Mutations in a minibinder against a Microbacterium NUDIX domain-containing protein

Target sequence, which may be one domain of the protein: MTTVFLHDGERVLLLHREGSRVIEDSWVGIGGHVEPGESVEDAALRELAEEVGLRRNDLYGLLLRYTATRETGAETRIVHYFTARLADGVAAPTRCTEGTLHWFALDADLSKLPMPPTGRIVVDHWQRMGRFDVKTRNVRMDRPGAVSIAPG

Starting binder, 76 residues: GLSHPLRIDAAHAVLREKWEQKHPGASDEESAAAGRRILEILRSFPEEKFDEALEKAQREFGVDATPAFRRVLAAH

Backbone model:
């Protein structure tokens, strides 16, 4: 899985996936599954192109910032969290095929937005700390109360 | 060239990188505090005084980011 938090240096873009009988109501970055033969970076770029129509040249930087690993017994789930900045002259996306787009100030209180468990951890850490440095990080979650964030 | 907002973000990234290279033992809290202060400095000056903002940040944090930042500008 890949997820991209697109920003313009003042605001971050989140996608609202409205809940239904099939999916939970949630707020996420732009992303999806990594396809066979695809690098995580190529998957992130493909999802940006497919979902919001942005290509590499529309970005000033695409950076892998967090690799989150969730252990669920016999299964390991990994999500790769990228940040990407809009380049100069690129119009902010307003529509997405996967849901409704919303822009939030980088310091906005996002605590009431339902997010996937690792997404909640990453967004909270990025807002408070990660957006102010250049470190990459590994997030481990064995269960909701057992979370660690370490330098990569 | 880069717009003023993007020039701030680019300079912020270079200044953070140089600071972290000089402080490899810094905690996450120390790194975030340095990055936050650098961004405050860069945003406290108007566009026409950007060079002053960069010089102040370099002095306060004891780093020489100008050569690396010029390379970023040249690439854009």

The site has two main patches. Target Tyr60, Arg85 and Asp88 meet the binder's N-terminal loop and the start of its first helix. The target stretch from Arg128 to Arg137 meets the rest of helix 1 and helix 2. All structures here, and every gain, loss or lack of change, are computed rather than measured. Each binder mutant is compared with the baseline, the best design up to that point.

E20H with R36Q is predicted to be strongly deleterious. Binder Glu20, in helix 1, hydrogen-bonds to the backbone of target Val134, and binder Arg36, in helix 2, to that of target Arg128. His20 and Gln36 still rest against target Lys135 and Phe132 respectively, but both bonds are gone. Their loss probably outweighs any relief from removing a negative charge near target Asp133.

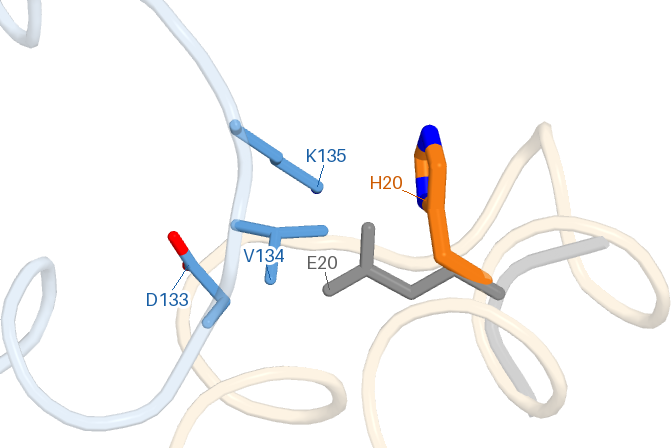
E20H beside target Asp133, Val134 and Lys135, with the old side chain gray, the new one orange and target residues blue. In every panel, a dashed line is a polar contact in that particular model; the description keeps to bonds found in a majority of the models.

The mutant carrying H12L and D28V is predicted to be harmful. In helix 1, His12 only grazes target Arg131 and Phe132, whereas Leu12 lies against Asp133. In helix 2, Val28 keeps the contact with target Met129 but cannot form the aspartate's salt bridges to Lys135 and Arg137. The binder also shifts, and its Ser3 loses its hydrogen bonds to target Asp88. The missing charge is a plausible cause, though the mutations are not separated.

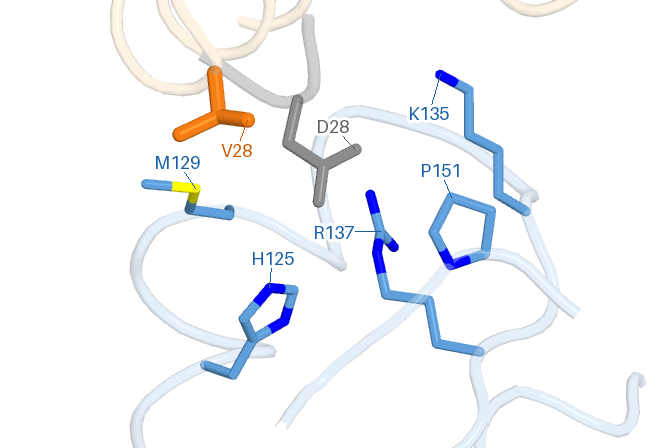
D28V with target His125, Met129, Lys135, Arg137 and Pro151.

Together, A32L and R36V are predicted to be very harmful. In the baseline, these helix 2 positions touch target Met129 and Phe132, and the mutant cannot be placed reliably on the target. Leucine may crowd the space that alanine fills, and valine cannot replace the arginine's hydrogen bond to target Arg128.

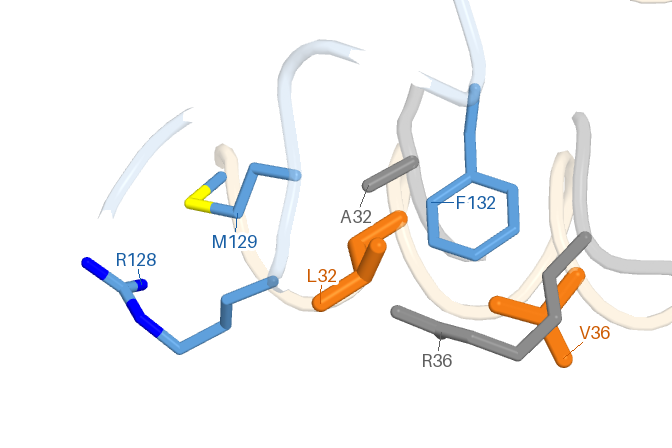
A32L and R36V with target Arg128, Met129 and Phe132.

A32G alone is predicted to be highly deleterious. It removes the methyl group that meets target Met129, and no dependable binding arrangement emerges. Glycine also favors helices less than alanine does, so both packing and the stability of helix 2 may suffer.

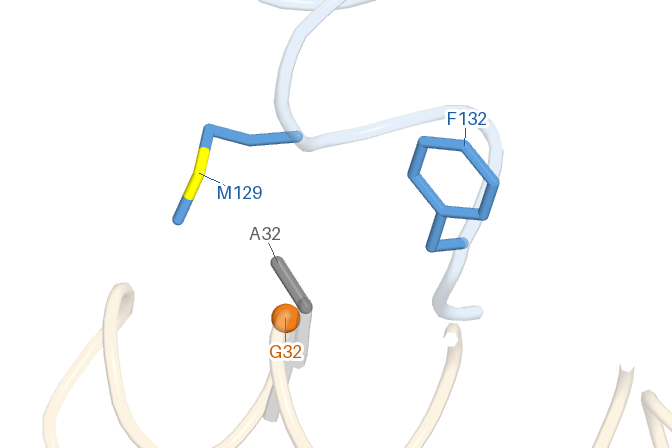
A32G near target Met129 and Phe132.

Combining A10Y with S31D is predicted to be severely harmful. Binder Ala10, in helix 1, sits against target Tyr60, while binder Ser31, in helix 2, hydrogen-bonds to target Lys135. The mutant's placement is uncertain. Tyrosine may be too bulky beside Tyr60, or the new aspartate may be repelled by target Asp133.

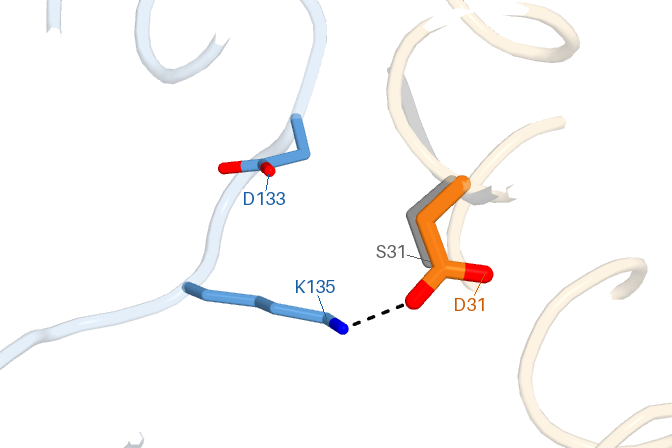
S31D with target Asp133 and Lys135.

The pair E20R and E29M is predicted to be strongly deleterious. It replaces the glutamate that bonds to target Val134 and a helix 2 glutamate lying against target Met129, and yields no trustworthy complex. An arginine side chain cannot accept a backbone hydrogen bond and would bring positive charge near target Lys135, although Met29 in the binder may share the blame.

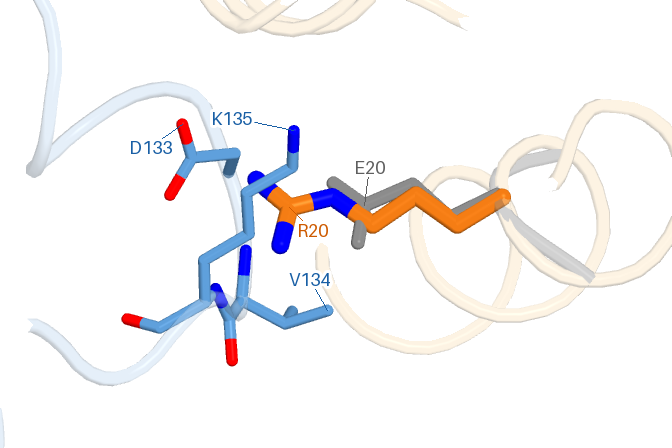
E20R, overlaid on the baseline pose, with target Asp133, Val134 and Lys135.

E20Q plus G35S is predicted to be very harmful. Binder Gly35, in helix 2, just brushes target Phe132, and the mutant has no well-defined position on the target. Serine may not fit beside that ring. Alternatively, glutamine may be a poor substitute for a charged glutamate next to target Val134 and Lys135.

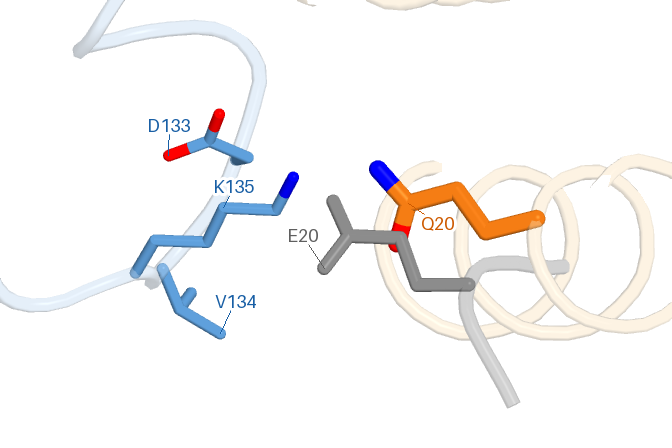
E20Q alongside target Asp133, Val134 and Lys135.

E48K is predicted to be neutral. Neither side chain at this binder loop position makes lasting contact with the target, which probably explains why reversing the charge matters little. The starting design remains the baseline.

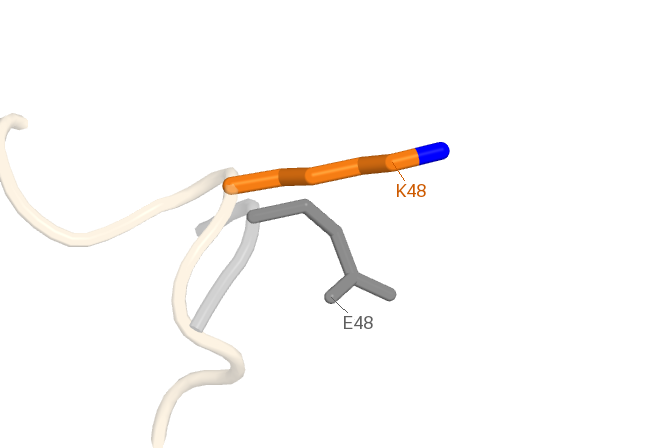
E48K, with no target residue near enough to draw.

W19Y with R70E is predicted to be beneficial, and both mutations enter the baseline. Position 19 is in helix 1 and position 70 in helix 4, and neither engages the target consistently before or after. Binder His12 now settles against target Phe132. The effect may be indirect, but the contacts do not show how it arises or which mutation is responsible.

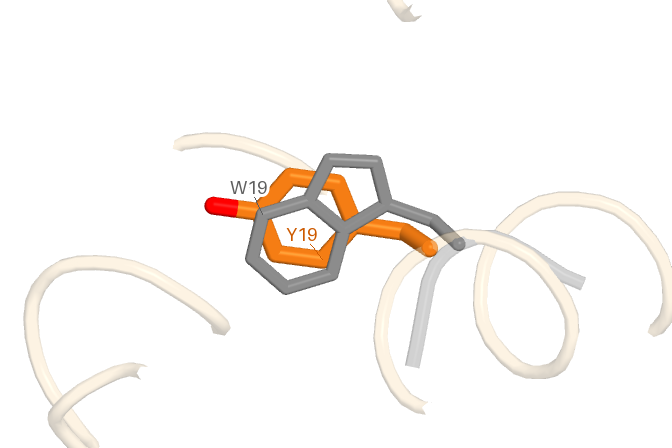
W19Y, with no target residue within drawing range.

S3N is predicted to be strongly deleterious. In the N-terminal loop, asparagine keeps serine's backbone and side-chain hydrogen bonds to target Asp88 and adds packing against it. Elsewhere, binder His12 loses its contact with target Phe132. These modest changes do not readily explain so large a penalty.

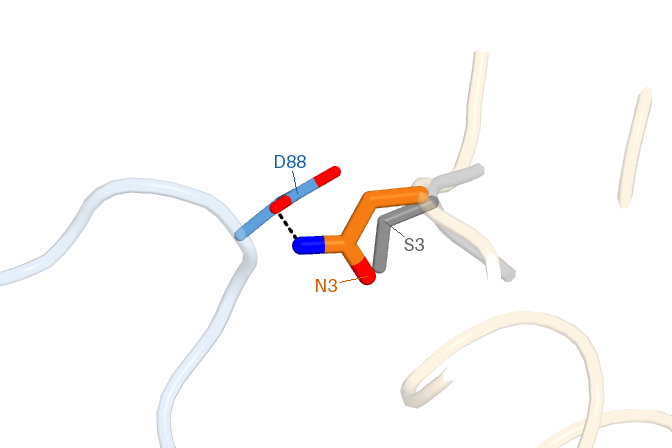
S3N beside target Asp88.

On the updated baseline, E48K is predicted to be harmless, with no real gain. The loop residue still has no steady partner on the target. The contact of binder His12 with target Phe132 and the bond from binder Ser31 to target Lys135 both disappear, suggesting that neither is essential here. The mutation is not kept.

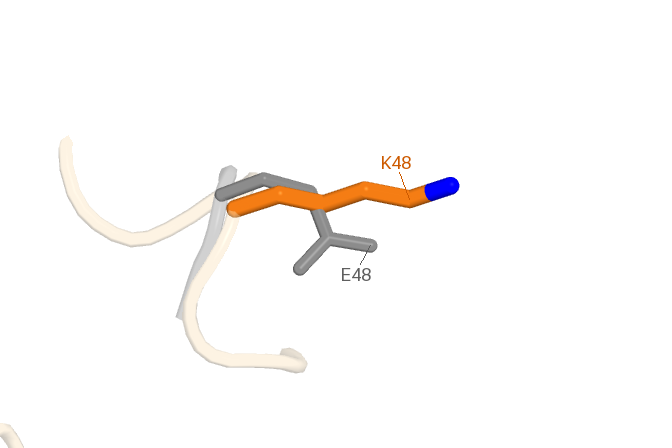
E48K, with no target residue close enough to appear.

The mutant with S3Q and E29Q is predicted to be highly harmful. Gln3 touches target Asp88 and keeps the backbone hydrogen bond, but loses the side-chain one, while Gln29 hardly reaches target Met129. Binder Glu20 and Ser31 also lose their bonds to target Val134 and Lys135 respectively. Both patches seem to loosen, and either mutation could contribute.

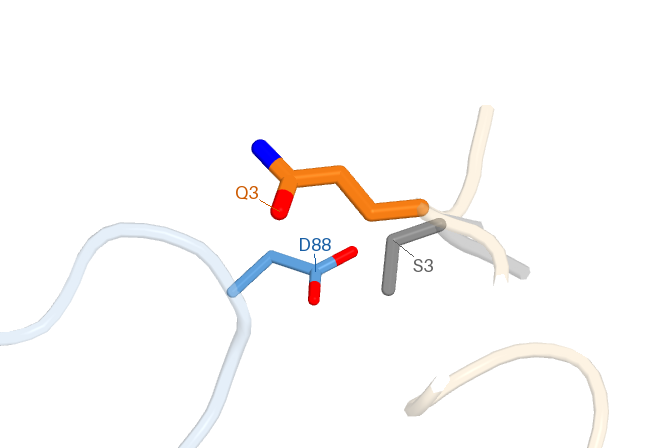
S3Q next to target Asp88.

L6F is predicted to be helpful and is carried forward. Early in helix 1, leucine lies against target Tyr60, Arg85 and Asp88, and phenylalanine keeps these neighbors while also reaching Ala87. A broad aromatic ring probably covers this surface better, as tyrosine and arginine both offer flat groups to pack against. Binder Leu2 gains contact with target Asp88, binder Val72 meets target Tyr60, and binder Glu20 trades its closeness to target Asp133 for a salt bridge with Lys135. Binder Arg16 loses touch with target Val134.

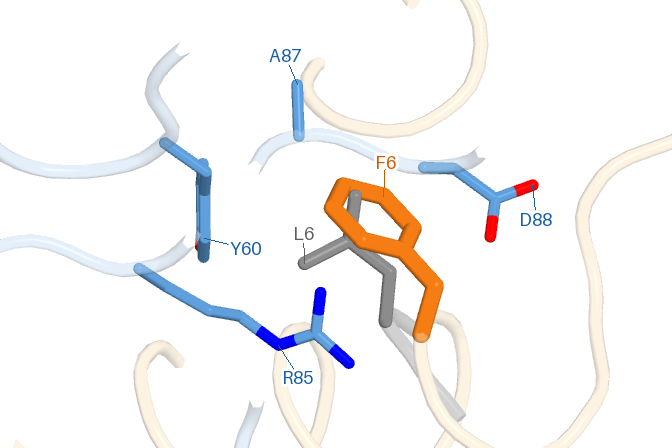
L6F among target Tyr60, Arg85, Ala87 and Asp88.

D28G is predicted to be severely deleterious. In this baseline, binder Asp28 forms a salt bridge with target Arg137, and with glycine the complex can no longer be modelled with confidence. Like the earlier mutant containing D28V, this points to a need for the carboxylate, though glycine may also destabilize helix 2.

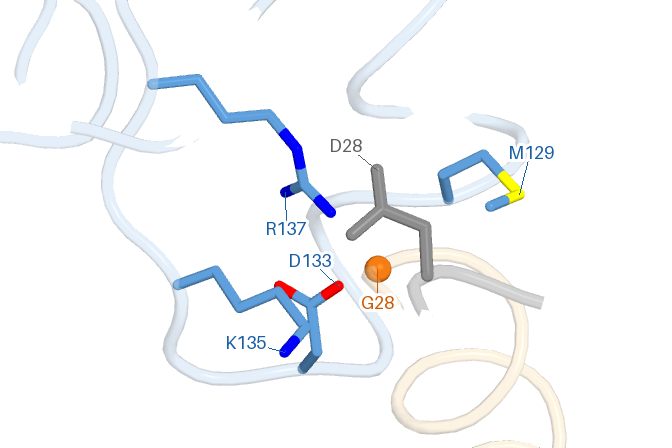
D28G, overlaid on the baseline pose, with target Met129, Asp133, Lys135 and Arg137.

D9E is predicted to be very harmful. Asp9, in helix 1, forms a salt bridge with target Arg85, whereas glutamate touches the arginine without forming one. The bridge from binder Glu20 to target Lys135 also goes. Since the charge is unchanged, the extra methylene probably puts the carboxylate out of position.

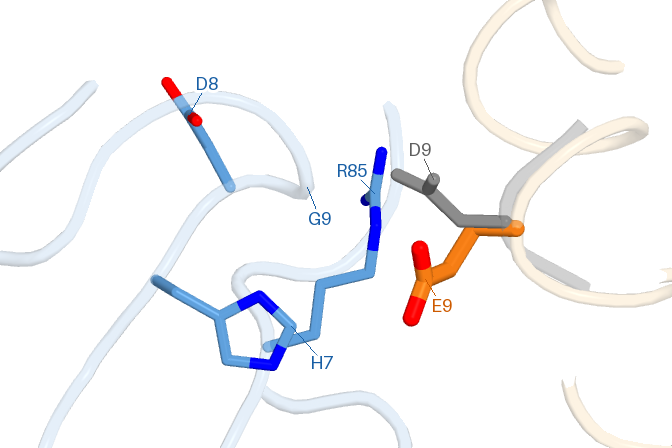
D9E with target His7, Asp8, Gly9 and Arg85.

R16M is predicted to be beneficial and joins the baseline. Arg16, in helix 1, hydrogen-bonds to the backbone of target Arg131 and lies along Phe132 and Asp133. Methionine gives up that bond and nestles against target Asp133 and Val134. Binder His12 now touches target Phe132 and bonds to its backbone, while binder Glu20 loses its salt bridge and sits near target Asp133 again. A flexible nonpolar side chain may suit this loop by covering Val134 and leaving room for the histidine.

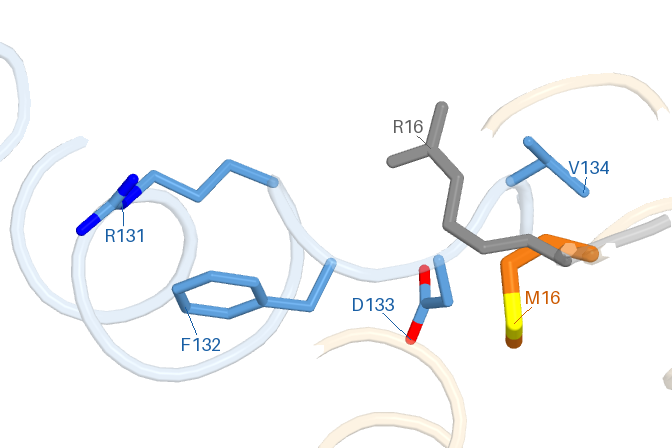
R16M with target Arg131, Phe132, Asp133 and Val134.

The best design carries L6F, R16M, W19Y and R70E. It is predicted to be a large improvement on the start, and its interface is modelled with confidence.

Final binder: GLSHPFRIDAAHAVLMEKYEQKHPGASDEESAAAGRRILEILRSFPEEKFDEALEKAQREFGVDATPAFERVLAAH

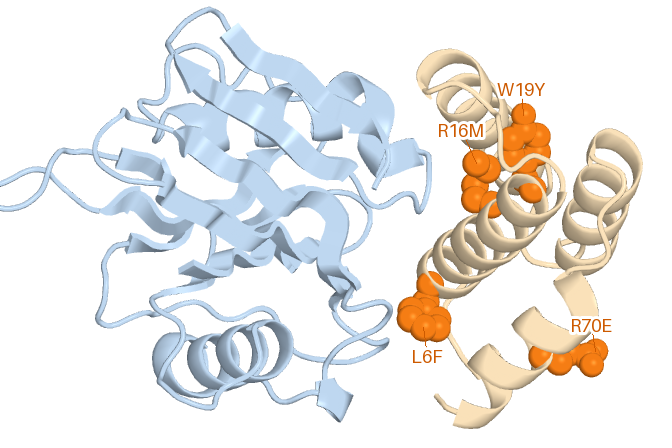
The final complex, with the target pale blue, the binder pale orange and the side chains changed by L6F, R16M, W19Y and R70E as orange spheres.

At the patch formed by target Tyr60, Arg85, Ala87 and Asp88, the predictions favor a binder with an aromatic ring at position 6 and short polar side chains around it: serine at 3 for Asp88 and aspartate at 9 for Arg85. Along target Phe132 to Lys135, they favor methionine over arginine at binder position 16. They also support keeping glutamate at 20 for the Val134 backbone, though it is only ever replaced alongside another mutation. In binder helix 2, they favor aspartate at 28, facing target Lys135 and Arg137, and alanine at 32, against target Met129. Binder Ala10 and Arg36, and Tyr19 and Glu70 outside the interface, are supported only by paired mutations. The changes to avoid, on these predictions, are longer side chains at 3 or 9, even with similar chemistry, glycine at 28 or 32, and probably any loss of negative charge at 20 or 28.